Side-chain recognition between a nanobody and a cytoplasmic protein

The target was a cytoplasmic protein, or possibly one domain of it: MHVISRAPFDAATNQFPNQAVALADLYRVIKREMYATPEDMKKRFPSLDRMKYREKWWVIDIGGGHLRVMFFADFERGKIFIKHITSHAEYDRLTEYYRRNKE

The starting binder was a nanobody of 121 residues: QVQLQESGGGLVQAGGSLRLSCAASGTDVSTSVNGWYRQAPGKEREFVAAITRNGKLSYADSVKGRFTISRDNAKNTVYLQMNSLKPEDTAVYYCAVIAVYEAIDTMELYWGQGTQVTVSS

Backbone model:
Amino acid sequence: MHVISRAPFDAATNQFPNQAVALADLYRVIKREMYATPEDMKKRFPSLDRMKYREKWWVIDIGGGHLRVMFFADFERGKIFIKHITSHAEYDRLTEYYRRNKE
Amino acid sequence: QVQLQESGGGLVQAGGSLRLSCAASGTDVSTSVNGWYRQAPGKEREFVAAITRNGKLSYADSVKGRFTISRDNAKNTVYLQMNSLKPEDTAVYYCAVIAVYEAIDTMELYWGQGTQVTVSS
């Protein structure tokens, strides 16, 4: 997939140094591999789930569930835009924010 | 070509100390996230310690207070000081460097070949 923004990965490796290898591996895998459908991506990332409050937004768990990676995906054009890389606690807070601020 | 060379492993009695070194070439540790990982036989590689680009430190709970990660930017080298060693610290220890190359908008992960640490009872 074409990863539009690397900056969230850079920031997350500094914020969560114990997850830096998992983050680097995720970036390398999604940049190298192509997923034609959400189902194809879910085979690679079983935790893949759709976000209720943003169209075409998705979430995956990495680092044994320590991190949530929230992203926009266009599977037809093969593009991913990373929106947030957060702890579980911060993810709950962001989800509540997006619930209150629906598009 | 990026190369990472670990050294300083060996056999030590429980309660002893070792200092591991990771000498890097072809990349700059001062602008990287640097880490130590270890792998015991039959187990997955596990996190030990890391130091970020801005000097933030992180340790696995099992090594907190016993191990210290540090970086010498002038020598382009990362260290792991290992004190109060226990038999459960026995593993192959790997240096990891996560380099960000801003000019080409990429992130790369490099591993060393590993150094054996054996802690006897």
């Amino acid at each position: 997939m074409h990863v539009i923004s690397r900056a969230p990965f850079d920031a997350a490796t500094n914020q969560f140094p114990n997850q830096a290898v998992a983050l680097a591996d995720l970036y390398r895998v999604i940049k190298r591999e192509m997923y034609a459908t959400p189902e194809d991506m879910k085979k690679r990332f079983p935790s893949l789930d759709r976000m209720k409050y943003r169209e075409k937004w998705w979430v995956i768990d990495i680092g044994g569930g320590h991190l949530r990676v929230m992203f926009f995906a266009d599977f037809e054009r093969g593009k991913i835009f990373i929106k947030h890389i957060t702890s579980h606690a911060e993810y709950d807070r962001l989800t509540e924010y997006y619930r209150r601020n629906k598009e | 070509q990026v190369q990472l060379q670990e050294s300083g492993g060996g056999l030590v009695q429980a309660g002893g100390s070792l200092r591991l070194s990771c000498a890097a070439s072809g990349t700059d540790v001062s602008t990287s996230v640097n880490g130590w990982y270890r792998q015991a036989p039959g187990k997955e590689r596990e996190f030990v310690a890391a130091i970020t680009r801005n000097g933030k430190l992180s340790y696995a709970d099992s090594v907190k207070g016993r191990f210290t990660i540090s970086r010498d930017n002038a020598k382009n080298t990362v260290y792991l000081q290992m004190n109060s060693l226990k038999p459960e610290d026995t593993a192959v220890y790997y240096c990891a460097v996560i380099a960000v190359y801003e000019a080409i908008d990429t992130m790369e992960l490099y591993w060393g070949q590993g150094t054996q640490v054996t802690v006897s009872s």

The target site was mostly helical. It offered a charged patch at R6 and D10, polar T13 and N14, a loop bearing P17 and N18, and a largely nonpolar surface formed by F9, A20, V21, A24 and Y27. The nanobody met it with its CDR2 and CDR3 loops and part of its framework. Numbering is sequential along each chain, and residues named here belong to the target up to number 32 and to the binder above that. All structures, and all gains, losses and ties, were computed rather than measured. Each variant was compared with the working design, meaning the best binder up to that point.

The model said that A to L at position 96, in CDR3, left the interface about as strong as before. Both side chains only grazed target V21. Elsewhere, binder R53 gained a salt bridge to target D10 while some other contacts lapsed, with no net benefit. The starting binder remained the working design.

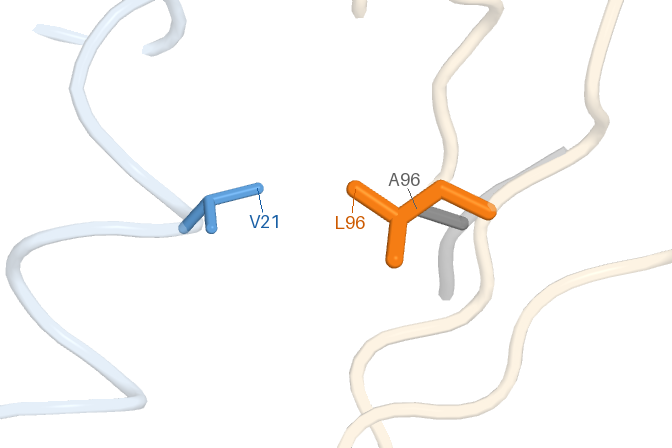
A to L at position 96 beside target V21, with the old side chain gray, the new one orange and the target residue blue. Only one of the repeated predictions is pictured each time, with dashes for its possible hydrogen bonds; the text follows the consensus of the predictions, so the two can differ.

Carrying Y to Q at position 101, in CDR3, the nanobody was predicted to bind much as before. Tyrosine had only brushed target R6, and glutamine found no lasting partner, so the ring apparently had little to contribute. The mutation was not kept.

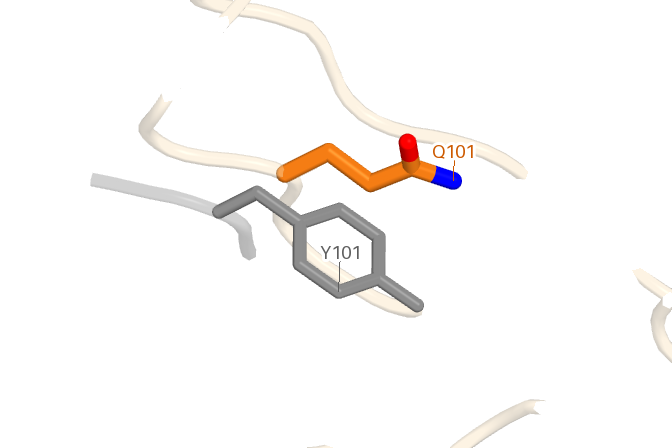
Y to Q at position 101, with no target residue near enough to be drawn.

Against the working design, V to F at position 100 won on predicted binding and was carried forward. This CDR3 valine had rested against target D10, whereas phenylalanine lay against both R6 and D10. Binder R53 gained a salt bridge to D10, and the backbones of Y101 and T106 formed hydrogen bonds to R6, although M107 lost contact with D10. Charged side chains also offer surfaces for packing, and the broad ring probably covered these better.

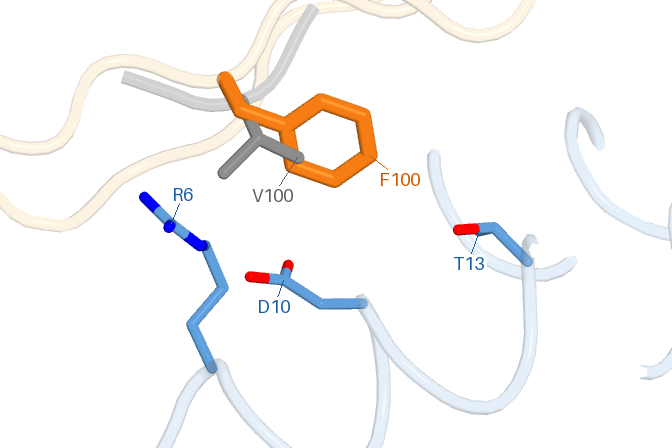
V to F at position 100, with target R6, D10 and T13.

When D to E at position 105 was applied, computed binding went up, and the mutation was kept. In CDR3, aspartate had formed a salt bridge with target R6. Glutamate instead packed against R6 and hydrogen-bonded to its backbone, while its own backbone kept a bond to target Y27 and added one to K31. The charge was unchanged, so the extra methylene presumably allowed a better fit.

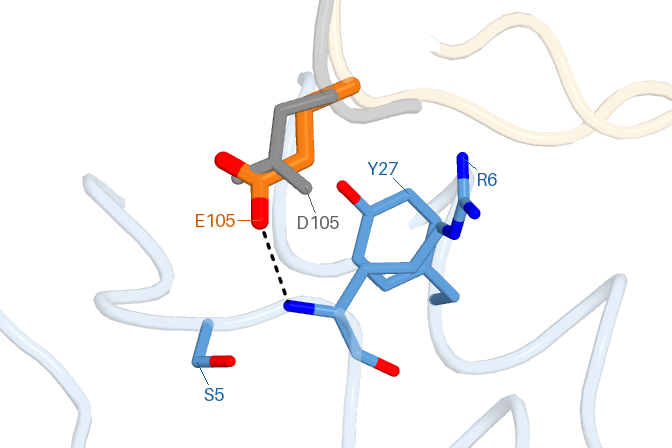
D to E at position 105, with target S5, R6 and Y27.

The calculations indicated that I to L at position 98, in CDR3, was neutral toward complex formation. Isoleucine had touched target A20, V21 and A24, and leucine touched T13 and A24. Moving the branch point seemed to exchange one patch of packing for another of similar worth, and isoleucine stayed.

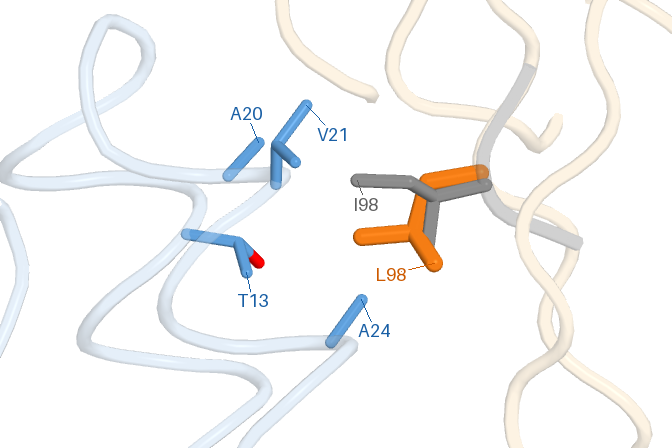
I to L at position 98, with target T13, A20, V21 and A24.

The variant with Y to W at position 101 was expected to bind about as well as the working design. The larger ring still only skimmed target R6, and the loss of a salt bridge between binder E108 and target R28 had no evident cost. Tyrosine was retained.

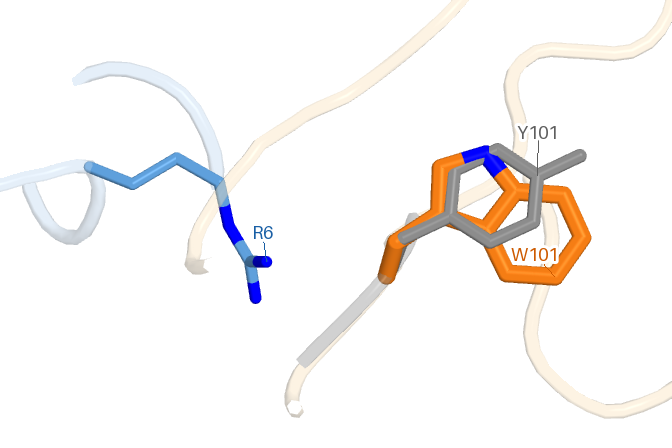
Y to W at position 101, with target R6.

The model said that V to Y at position 33, together with N to Y at position 54, strengthened the interface, and both entered the working design. In CDR1, V33 had scarcely reached target T13 and A20, whereas Y33 packed against P17 and A20 and hydrogen-bonded to the P17 backbone. In CDR2, Y54 replaced the asparagine's hydrogen bond to target N14 with one to D10, and packed against both residues. Binder E105 meanwhile lost its packing against R6 and its bond to K31. Tyrosine's combination of ring and hydroxyl plausibly suited this mixed surface, but the variant could not divide the credit between the mutations.

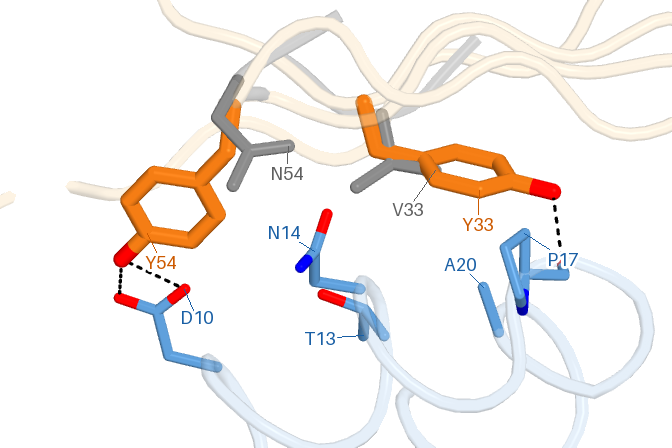
V to Y at position 33 and N to Y at position 54, with target D10, T13, N14, P17 and A20.

With A to E at position 103, in CDR3, the nanobody was predicted to be no different a binder. Neither residue held a steady contact with the target, so the added charge probably faced solvent. Alanine stayed.

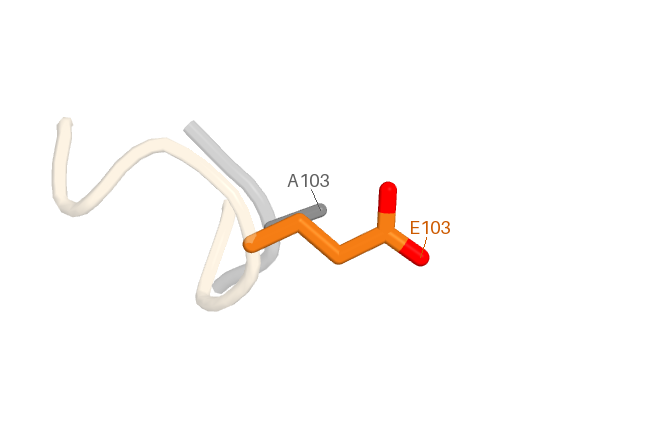
A to E at position 103, with no target residue near enough to be drawn.

Against the working design, R to Y at position 53 lost heavily on predicted binding and was discarded. Although close to the like charge of target R6, this CDR2 arginine had packed against D10 and formed a salt bridge with it. Tyrosine made no lasting contact, and neighboring Y54 also lost its hold on D10. The arginine thus appeared both to pair with the acid and to support its neighbor.

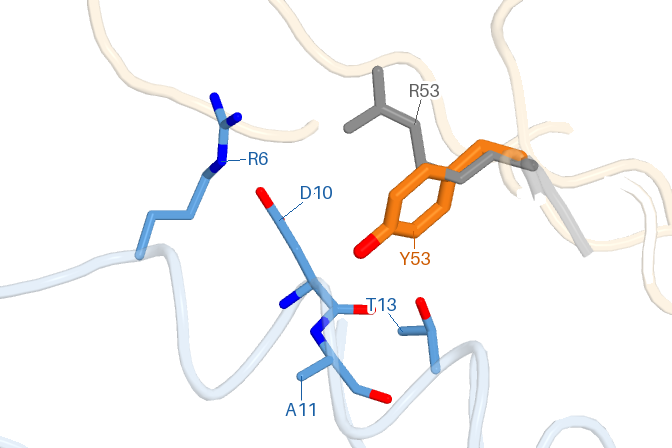
R to Y at position 53, with target R6, D10, A11 and T13.

When K to R at position 56 was applied, computed binding stayed flat. The CDR2 lysine had hydrogen-bonded to the backbone of target N14 and lain against N14 and P17. Arginine kept that bond and added one to the Q15 backbone but gave up the packing, apparently an even trade. Lysine was retained.

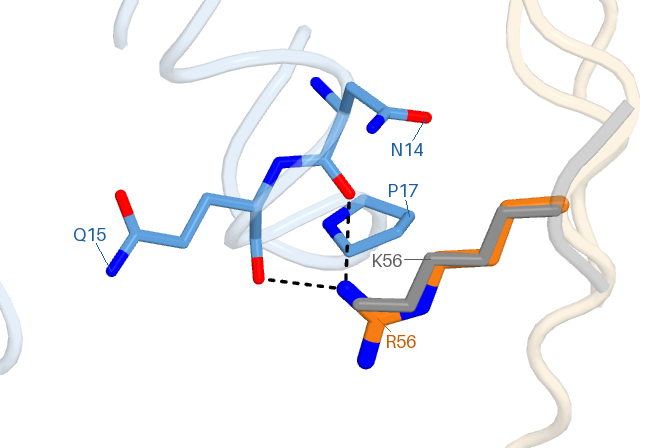
K to R at position 56, with target N14, Q15 and P17.

The calculations indicated that T to Y at position 106, in CDR3, neither favored nor disfavored complex formation. The backbone hydrogen bond to target R6 survived, while threonine's bond to K31 gave way to packing against Y27 and K31. These effects may have canceled, and the mutation was not adopted.

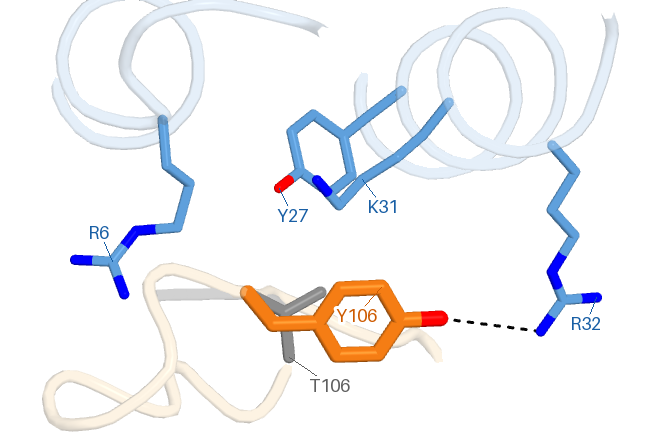
T to Y at position 106, with target R6, Y27, K31 and R32.

The variant with K to M at position 56 and M to R at position 107 was expected to bind far less tightly, and was dropped. M56 lost the lysine's hydrogen bond and packing, and hardly reached target N14. In CDR3, M107 had nestled among target R6, F9, A24 and Y27. Arginine lost A24 but added a salt bridge to D10 and hydrogen bonds to T13 and the F9 backbone, while binder R53 and Y54 lost contacts with D10. Placing a charge in largely nonpolar surroundings and competing for D10 may have outweighed the new bonds, though neither mutation was tested alone.

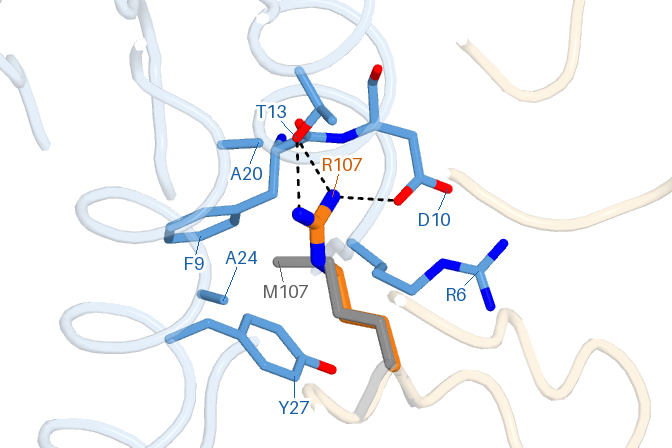
M to R at position 107, with target R6, F9, D10, T13, A20, A24 and Y27.

The model said that F to K at position 100 weakened the interface, so phenylalanine stayed. Where the ring had covered target R6 and D10, lysine formed a salt bridge with D10 but brought its positive charge against R6. Binder R53 lost its packing against D10, and Y54 lost both packing and hydrogen bond there. The new ion pair probably could not repay the repulsion and this disturbance.

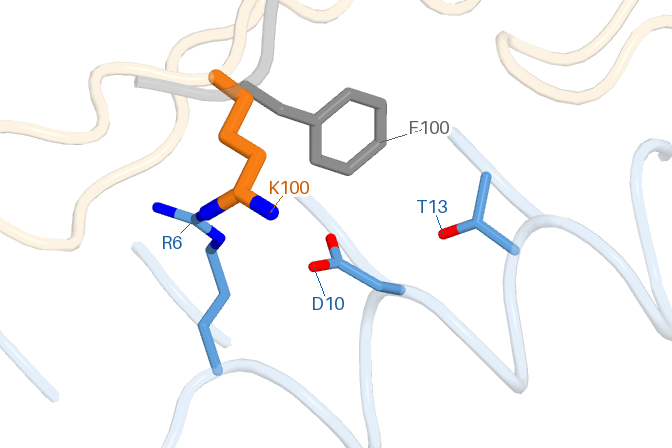
F to K at position 100, with target R6, D10 and T13.

Carrying Y to N at position 54 and F to V at position 100, the nanobody was predicted to be a weaker binder. N54 touched only target N14, and V100 only R6, so neither engaged D10 as the rings had. The backbone bond from binder T106 to R6 also disappeared. The result was consistent with a benefit from aromatic cover around D10, and both rings were retained.

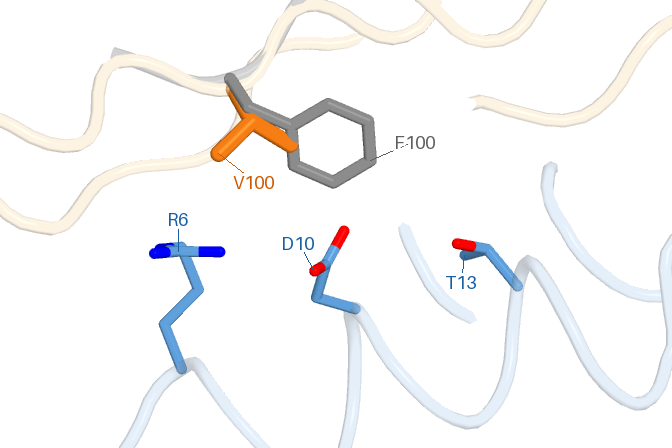
F to V at position 100, with target R6, D10 and T13.

Against the working design, Y to V at position 33 with F to V at position 100 lost by a wide margin in predicted binding and was set aside. V33 gave up the tyrosine's grip on target P17 and only grazed T13 and A20, while V100 again lost D10. Because this variant and the preceding one shared V100, the steeper fall suggested that Y33 mattered more than Y54, at least in that background.

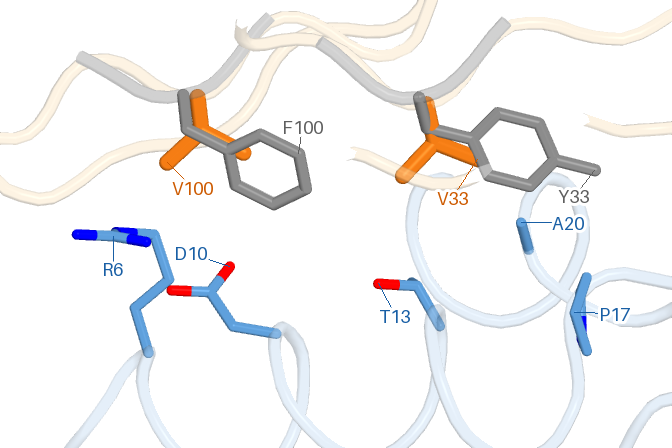
Y to V at position 33 and F to V at position 100, with target R6, D10, T13, P17 and A20.

When Y to F at position 101 was applied, computed binding held level, and tyrosine stayed. Either ring made only glancing contact with target R6. Together with the glutamine and tryptophan results, this implied that the side chain here mattered little.

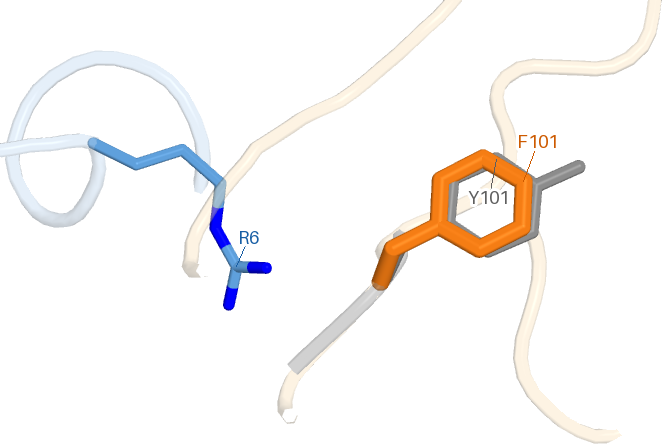
Y to F at position 101, with target R6.

The calculations indicated that A to L at position 50, with E to R at position 102, disfavored complex formation, and neither was kept. In CDR2, leucine packed against target P17, which alanine had hardly reached, but binder Y33 shifted from P17 and A20 toward D10 and T13. In CDR3, the charge reversal removed an acid from the vicinity of target D10 but sacrificed a salt bridge to R6. Crowding of Y33, the lost ion pair or both could have been responsible.

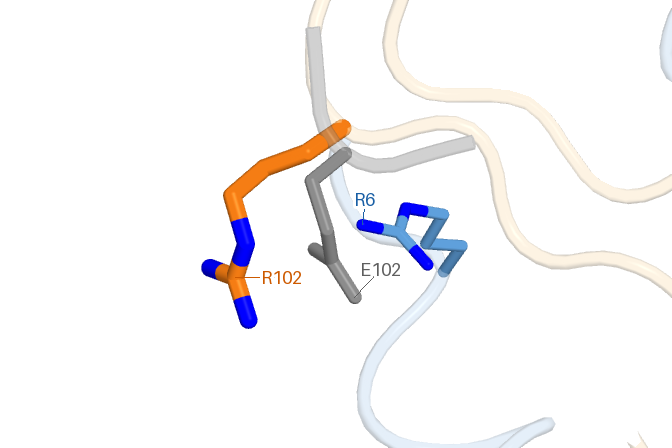
E to R at position 102, with target R6.

The best design overall combined V to Y at position 33, N to Y at position 54, V to F at position 100 and D to E at position 105. It was predicted to bind far better than the starting nanobody, and its interface was modeled with confidence.

Its sequence was: QVQLQESGGGLVQAGGSLRLSCAASGTDVSTSYNGWYRQAPGKEREFVAAITRYGKLSYADSVKGRFTISRDNAKNTVYLQMNSLKPEDTAVYYCAVIAFYEAIETMELYWGQGTQVTVSS

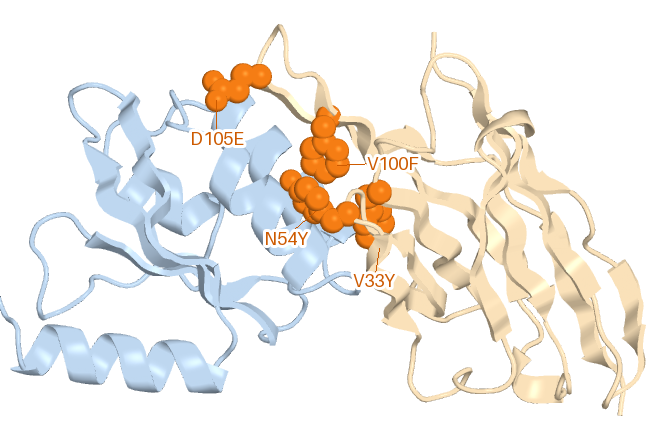
The final complex, with the target pale blue, the binder pale orange and the side chains that differ from the start as orange spheres.

The predictions favored a binder that surrounded target R6 and D10 with rings and matched charges: F100 across both, Y54 and R53 at D10, and E102 paired with R6. Glutamate was preferred to aspartate at position 105, although its final contact, a backbone bond to target Y27, did not explain why. At target P17 they favored Y33, accompanied by F47, T52, K56 and S58. The nonpolar helical surface was met by hydrophobic I98, M107 and L109, with framework Y37 and W111 against target V21.

The single mutations tried at binder positions 56, 96, 98, 101, 103 and 106 made little predicted difference. The changes to avoid were replacing R53, putting a positive charge at position 100 and, on the evidence of paired mutations, shrinking the rings at 33 and 54, enlarging 50, or placing methionine at 56 or arginine at 102 or 107. Variants that gained a salt bridge to target D10 at the expense of its existing partners were predicted to bind less well.